# Nanobody mutations against a Brevibacillus DUF1934 domain-containing protein

Target: MQNVTIQLVITHTADRQTERTELRYPGRAANRENGWYFSYTEQVEGIGEVGTILKIALSEVTLLRQGKLQMKQVFAKGKSSECHYVSPHGRFRMETYTRMLRIEREEERPAAIRTQYQLWLDGQYLGEYELDVRIDWE

Starting nanobody, numbered sequentially like the target: EVQLVESGGGLVQAGGSLGLSCSASGLTFSPLVMGWYRQAPGKQREFVARITLKGSTKYADTVKGRFTISRDNAKNTVYLQMNSLKPEDTAVYYCSSLDRNFREYWGQGTLVTVSS

Here is the predicted structure of the unmutated complex.
Amino acid sequence: MQNVTIQLVITHTADRQTERTELRYPGRAANRENGWYFSYTEQVEGIGEVGTILKIALSEVTLLRQGKLQMKQVFAKGKSSECHYVSPHGRFRMETYTRMLRIEREEERPAAIRTQYQLWLDGQYLGEYELDVRIDWE
Amino acid sequence: EVQLVESGGGLVQAGGSLGLSCSASGLTFSPLVMGWYRQAPGKQREFVARITLKGSTKYADTVKGRFTISRDNAKNTVYLQMNSLKPEDTAVYYCSSLDRNFREYWGQGTLVTVSS
């Protein structure tokens, strides 16, 4: 396993307003038969540690949060995915439709991801999202 | 920077009423969910109530009929009206929220003491 830095930028657009959120985590990377796996940990006030796995396959990206916050979000161009978001606030049905997914690789290792998607929570449309991920290998 | 700030805690006699509020700052969009939890000394933090962006509510059985949660989306503020208070309602009350990026935030808490 290798040490990496994972930078995530989430852009959310709804009602002609835009919000940008930047996150940066130290993480670990492992190559497996079915893709690259990246793991990192968030410290969430009031909840504690939340472990996250980012899986990057050939044409699919999975974001998995486990523990007291549970979520599995799958990005694949032109596809919908459904999961339950589970948290202290309750259990909610989350739907993701991926409009675009680009995975950039350097020397057969993932370097960046860009995905544009739409999101619903319990059937309520939340707007247009873009997730940009950069992997800093070291 | 997202911050949740509770207010309205204090000392109240059993049978009395108290209103709590919590304001969220640093968010562009109203949170998907806002809620209240409480923690009595020596006990685990427990759910009290939550309210969604569309106004759907849920309450712990121990507070149903006595507590009312509401929100003002324009002010990013959640309220908890507590009536018919009992000594066992004594706790630190924490505000919580879930934003539209599925990030969780918690306040620092406000103390409610119910005396007999």

All structures and binding effects here come from computation, not measurement.

## L27Y, R100F and E104T

The predicted result of L27Y, R100F and E104T is a neutral change. In CDR3, Phe100 keeps arginine's contact with target His12 and backbone hydrogen bond to target Tyr129, and adds Leu126. The shorter Thr104 still meets target Ile47 and His89 but gives up glutamate's hydrogen bonds to Tyr85, Ser87 and His89. In CDR1, Tyr27 finds no steady partner. Gains and losses may cancel, and the starting design stays.

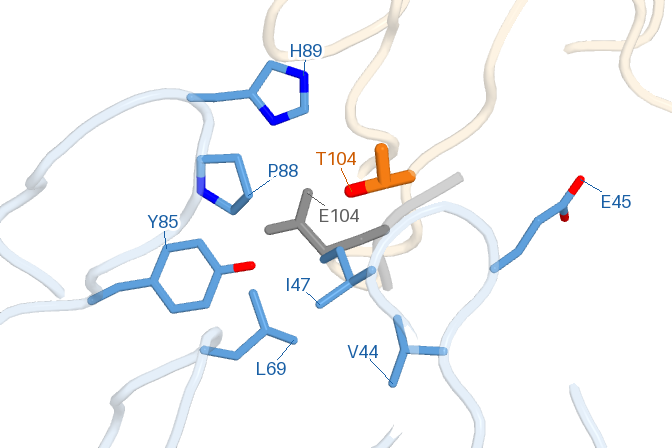
E104T, with the old side chain gray, the new one orange and target residues, including Ile47, Tyr85 and His89, blue. Here and below, any dashes link polar atoms that lie close in one sampled model; the text goes by what most predictions agree on, which may be fewer bonds.

## R100Y

The R100Y mutant is predicted to keep its affinity. Like phenylalanine, tyrosine preserves the interactions with target His12 and Tyr129 and reaches Leu126, while binder Thr28 loses its hydrogen bond to target Glu19. Arginine's charge seems dispensable, but this ring brings no net gain and is not kept.

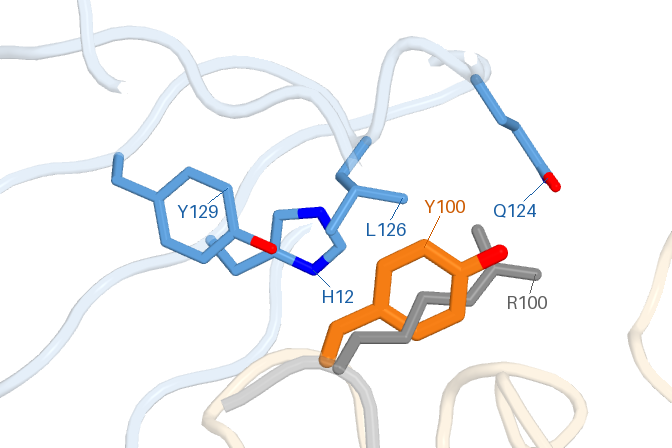
R100Y beside target His12, Leu126 and Tyr129.

## L27H, R50H and L98I

Swap in L27H, R50H and L98I and the nanobody ends up a weaker binder in the model. His27 makes no lasting contact, His50 in CDR2 settles against target Phe92, and Ile98 in CDR3 trades target Tyr85 for His89 and Phe92. Binder Arg103 also loses its salt bridge to target Glu42. Leaving Tyr85 may matter, but no mutation is isolated, and all are dropped.

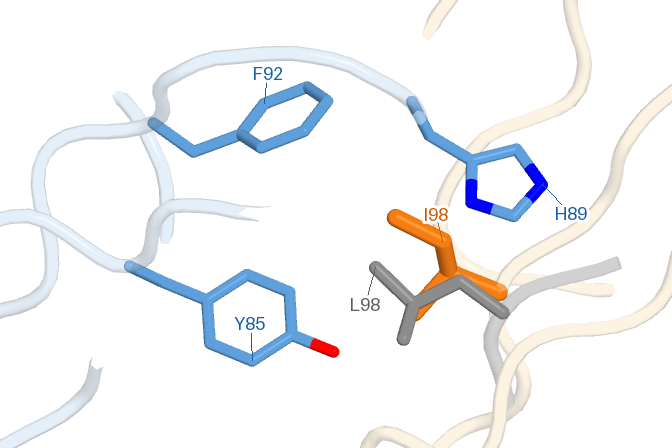
L98I with target Tyr85, His89 and Phe92.

## S96G, F102Y and R103S

Compared with the best design so far, S96G, F102Y and R103S are predicted to reduce affinity sharply. The mutant cannot be placed reliably, so only the old CDR3 contacts offer clues. Ser96 hydrogen-bonds to target His89, Arg103 pairs with target Glu42, and Phe102 lies among target Tyr85, Met94, Leu119 and Leu121. That largely hydrophobic patch may accommodate a hydroxyl poorly. The set is discarded.

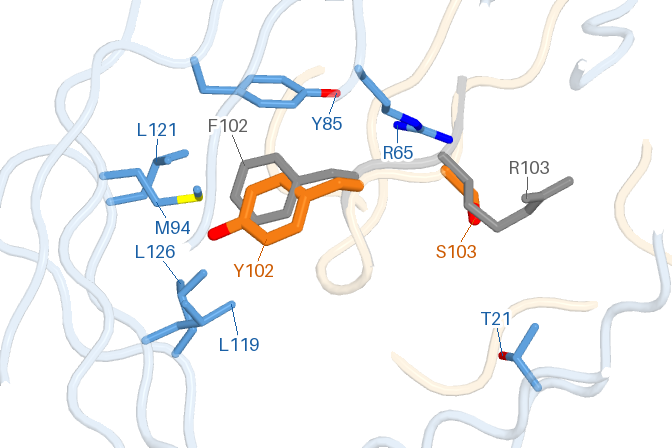
F102Y and R103S near target Tyr85, Met94, Leu119 and Leu121.

## L32I, R100F and E104T

For L32I, R100F and E104T, the prediction is an improvement. Ile32 in CDR1 retains target Leu126 but releases Leu121, and Phe100 again adds Leu126. This time Thr104 forms a backbone-to-backbone hydrogen bond with target Glu45 and rests against Gly46 and His89, while binder Tyr105 gains contact with Glu45.

The first mutant had L27Y in place of L32I, so Ile32 may help, or Tyr27 may have masked a benefit. All three mutations are carried forward.

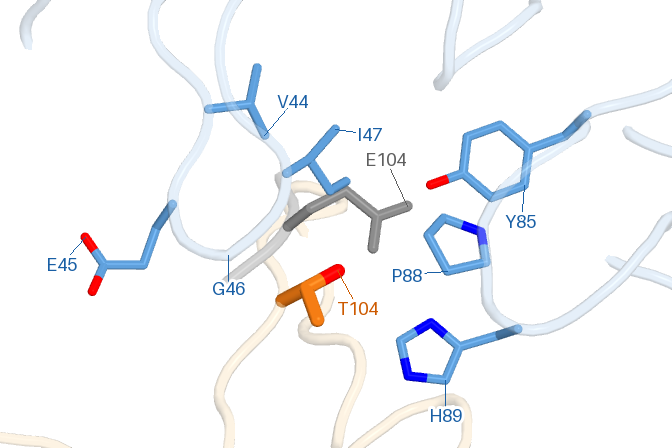
E104T alongside target Glu45, Gly46 and His89.

## F29Y

The F29Y mutant gains predicted affinity. This CDR1 ring still lies against target His12, Ala14 and Gln17, and now hydrogen-bonds to the backbone of the latter two. The added hydroxyl probably explains the gain, satisfying polar backbone groups without sacrificing ring contact. Elsewhere, binder Thr104 takes over from Ser96 in hydrogen-bonding to target His89. Tyr29 joins the best design so far.

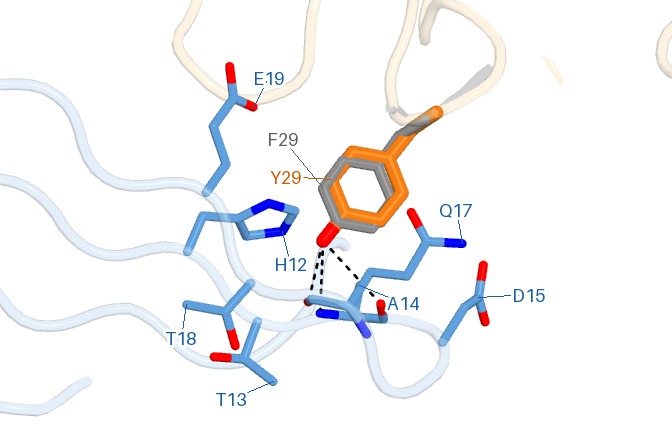
F29Y next to target His12, Ala14 and Gln17.

## Y29H, S96R and L98I

With Y29H, S96R and L98I swapped in, the nanobody is expected to bind far more weakly. No dependable complex emerges. Histidine lacks Tyr29's reach, arginine puts bulk and charge where Ser96 only grazes target His89, and isoleucine branches closer to the backbone than Leu98, which meets target Tyr85 and His89. Any of these could be responsible, and none is kept.

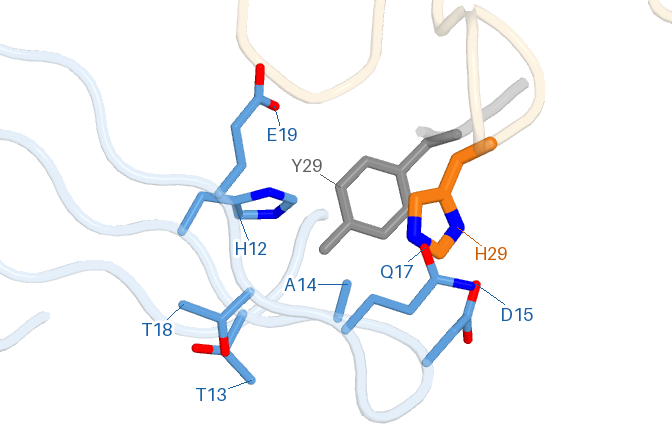
Y29H, laid onto the earlier design's pose, near target His12, Ala14 and Gln17.

## Y29H, R50M and L98F

Y29H, R50M and L98F are predicted to cut affinity steeply relative to the best design so far. His29 still touches target His12, Ala14 and Gln17 but loses tyrosine's hydrogen bonds. Met50 gives up arginine's contact with target Phe92, which Phe98 picks up alongside Tyr85 and His89. The missing hydrogen bonds are a plausible cause, though not an isolated one, and the mutant is set aside.

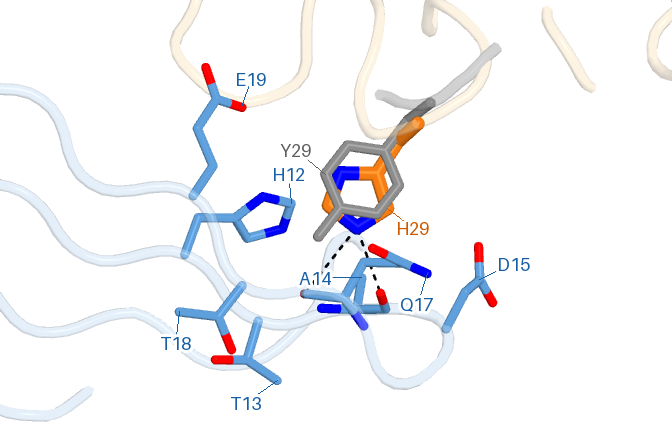
Y29H with target His12, Ala14 and Gln17.

## R50F, L53V and F100G

R50F, L53V and F100G amount to a large predicted setback. In CDR2, Phe50 and Val53 maintain the contacts with target Phe92 and Gln124, respectively. Gly100 keeps the backbone bond to target Tyr129 but has no side chain for His12 and Leu126, and binder Tyr29 loses its bonds to the target backbone. Glycine may both leave a gap and loosen CDR3. Nothing is retained.

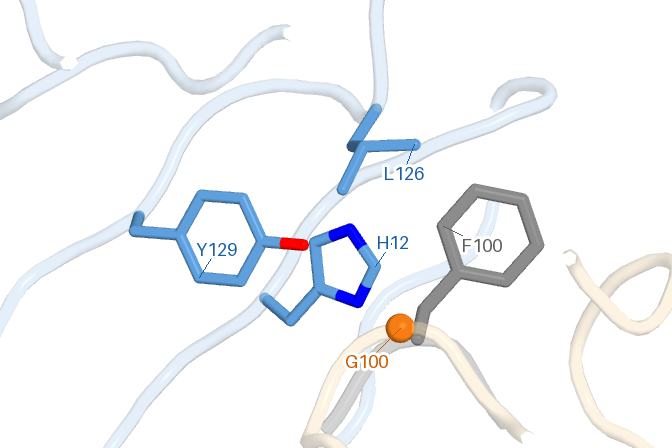
F100G opposite target His12, Leu126 and Tyr129.

## Y29Q, L98F and F102H

The mutant carrying Y29Q, L98F and F102H loses a great deal of predicted affinity. Gln29 touches only target His12, while Phe98 adds target Ser87 to leucine's contacts. His102 hydrogen-bonds to target Tyr85 and meets Leu69, but abandons Met94 and Leu119. The polar replacements at 29 and 102 probably cover their sites less well, and the set is dropped.

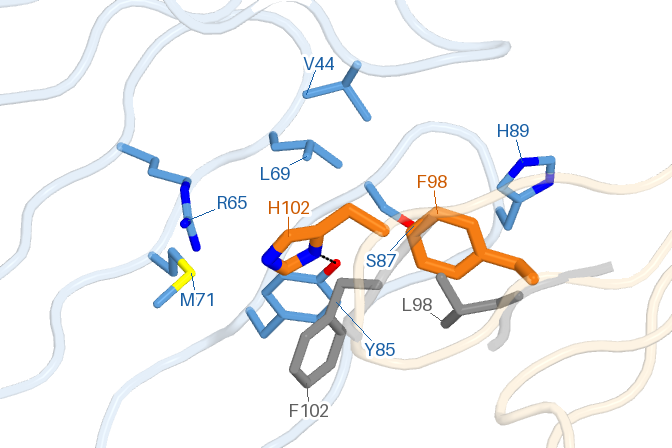
F102H and L98F among target Leu69, Tyr85, Ser87 and His89.

## K58A

Swap in K58A and the nanobody is predicted to bind much like the best design so far. Neither lysine nor alanine at this CDR2 position touches the target consistently, which fits the indifference to charge and length. Lys58 remains at this step.

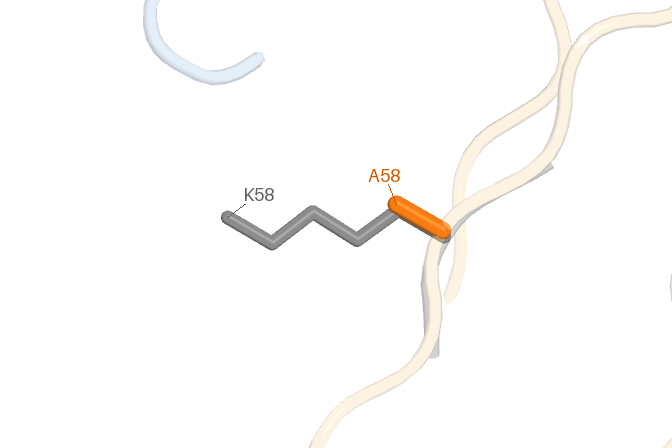
K58A, with no target residue close enough to be drawn.

## Y29W, R50V and T52Y

Against the best design so far, Y29W, R50V and T52Y are predicted to reduce affinity. Trp29 spreads onto target Thr18 and Glu19 and keeps the hydrogen bond to Ala14, but not that to Gln17. Val50 loses target Phe92, while Tyr52 in CDR2 meets it and hydrogen-bonds to target Asp122. The new contacts apparently fail to repay what Tyr29 and Arg50 supplied, and the mutations are not adopted.

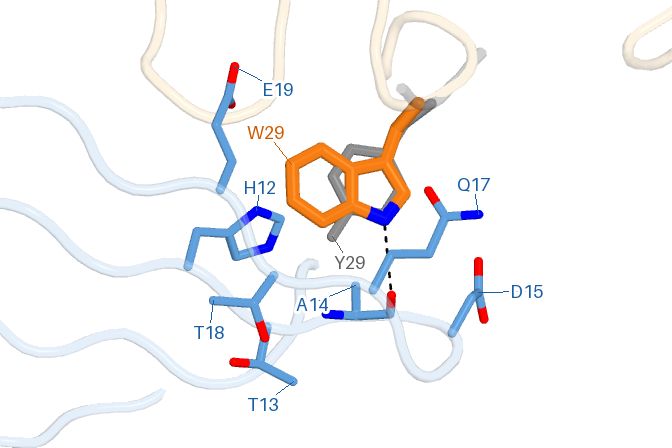
Y29W along target Ala14, Gln17, Thr18 and Glu19.

## P31F, V33I and K58A

Together, P31F, V33I and K58A register as a predicted improvement. In CDR1, Ile33 meets target Phe92 as valine did, while positions 31 and 58 have no steady target contact before or after. Binder Arg50 gains a hydrogen bond to the backbone of target His89.

K58A was neutral alone, which points toward the CDR1 pair. Isoleucine may fit more snugly, or removing proline may let the loop adjust, but the contacts do not settle it. All three are carried forward.

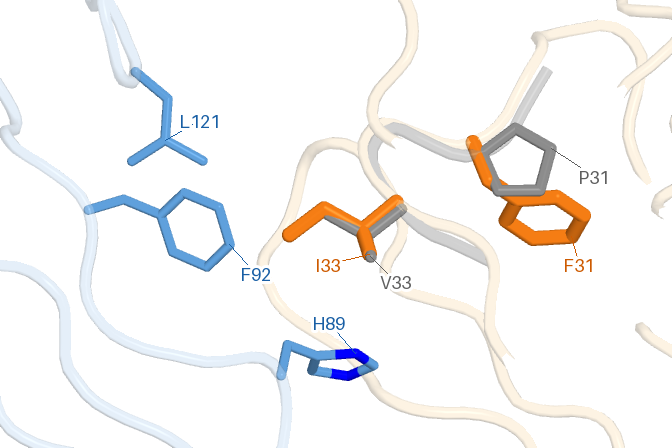
V33I and P31F with target His89, Phe92 and Leu121.

## F102D

The F102D mutant suffers a large loss of predicted affinity. Phe102 sits against target Met71, Tyr85, Met94 and Leu119. Aspartate forms a salt bridge with target Arg65, hydrogen-bonds to Tyr85 and touches Leu69, but leaves both methionines and Leu119.

This single mutation is the clearest evidence that the site favors hydrophobic bulk: the new polar bonds probably cannot offset uncovering a nonpolar patch and stripping water from a charge. Phe102 stays.

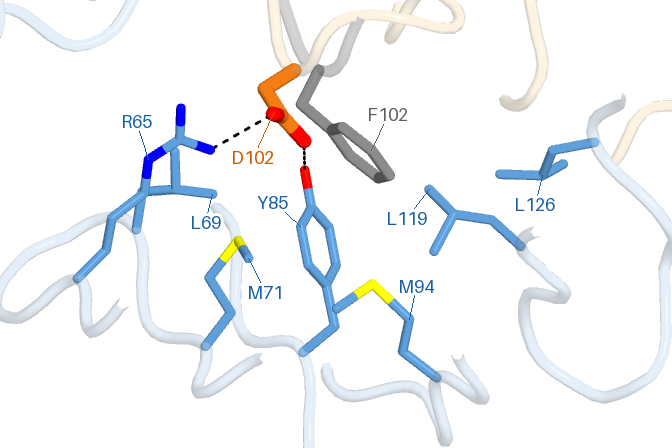
F102D amid target Arg65, Met71, Tyr85, Met94 and Leu119.

## S96R, F102V and R103E

Introduce S96R, F102V and R103E and the modelled binder ends up far weaker, with no trustworthy placement. Valine is hydrophobic but may be too small for Phe102's site. Arg103 now pairs with target Glu19 and lies against Glu45, so glutamate could be repelled, and Arg96 may crowd target His89. These causes cannot be separated, and none of the mutations is kept.

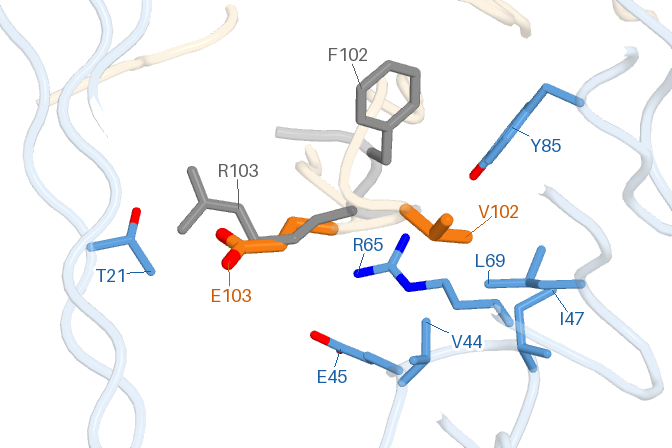
F102V and R103E near target Glu45, Leu69 and Tyr85.

## R50S, F100Y and T104K

R50S, F100Y and T104K are predicted to leave affinity far below that of the best design so far. The mutant's binding mode is unresolved. Tyr100 was tolerated in the starting design, so suspicion falls more on the other two. Serine is probably too short to replace Arg50 at target His89 and Phe92, and lysine may disturb Thr104's close fit against target Glu45, Gly46, Ile47 and His89. The set is discarded.

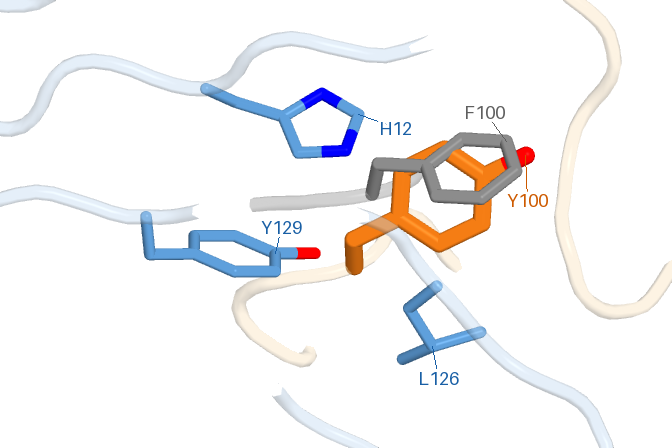
F100Y, placed on the earlier design's pose, beside target His12, Leu126 and Tyr129.

## T28K, F100Q and R103P

The predicted outcome of T28K, F100Q and R103P is a large setback. Without a credible complex, the reasons are uncertain. Lys28 in CDR1 may forfeit threonine's hydrogen bond to target Gln17, and Gln100 removes the ring against target His12 and Leu126. Pro103 cannot pair with target Glu19 and constrains the backbone beside binder Phe102 and Thr104. None is carried forward.

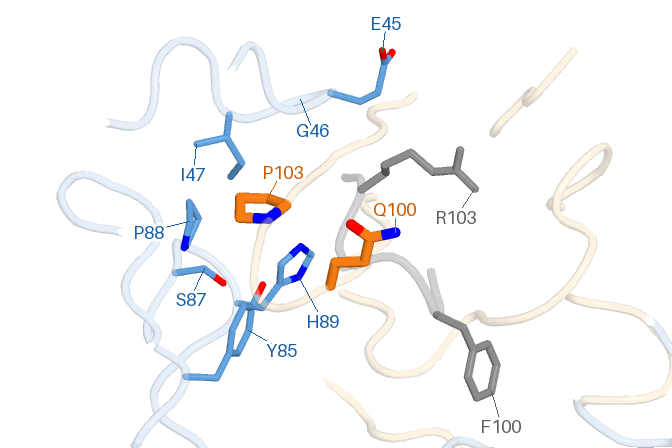
F100Q and R103P, overlaid on the earlier design's pose, with target Glu45, Ile47, Tyr85 and His89.

## The resulting design

The best design overall carries F29Y, P31F, L32I, V33I, K58A, R100F and E104T. It is predicted to bind far better than the starting nanobody, through a confidently modelled interface.

Final sequence: EVQLVESGGGLVQAGGSLGLSCSASGLTYSFIIMGWYRQAPGKQREFVARITLKGSTAYADTVKGRFTISRDNAKNTVYLQMNSLKPEDTAVYYCSSLDFNFRTYWGQGTLVTVSS

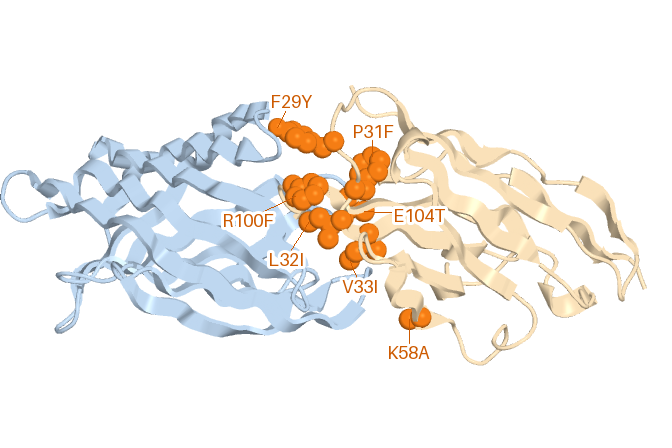
The final complex, with the target pale blue, the binder pale orange and side chains that differ from the start as orange spheres.

## What this target wants

The predictions favor phenylalanine at binder position 102, against target Met71, Tyr85, Met94 and Leu119, and tyrosine at 29, hydrogen-bonding to the target backbone around Gln17. Single mutations support both choices.

The other preferences rest mainly on combined mutations. Position 100 suits a large side chain against target His12, with a ring also reaching Leu126. Binder Ile32, Ile33 and Leu98 supply aliphatic contacts to target Leu126, Phe92 and Tyr85, respectively. Compact Thr104 pairs its backbone with target Glu45 and Gly46 and hydrogen-bonds to His89. Binder Arg50 reaches the backbone of target His89, and Arg103 complements target Glu19. Binder position 58 appears tolerant.

The predictions argue most directly against aspartate at 102. With less certainty, they also disfavor other polar or smaller residues there, replacing Tyr29, Arg50, Leu98 or Arg103, glycine or glutamine at 100, and arginine at 96. They give no reason to trade well-fitted hydrophobic contact for a new hydrogen bond or salt bridge.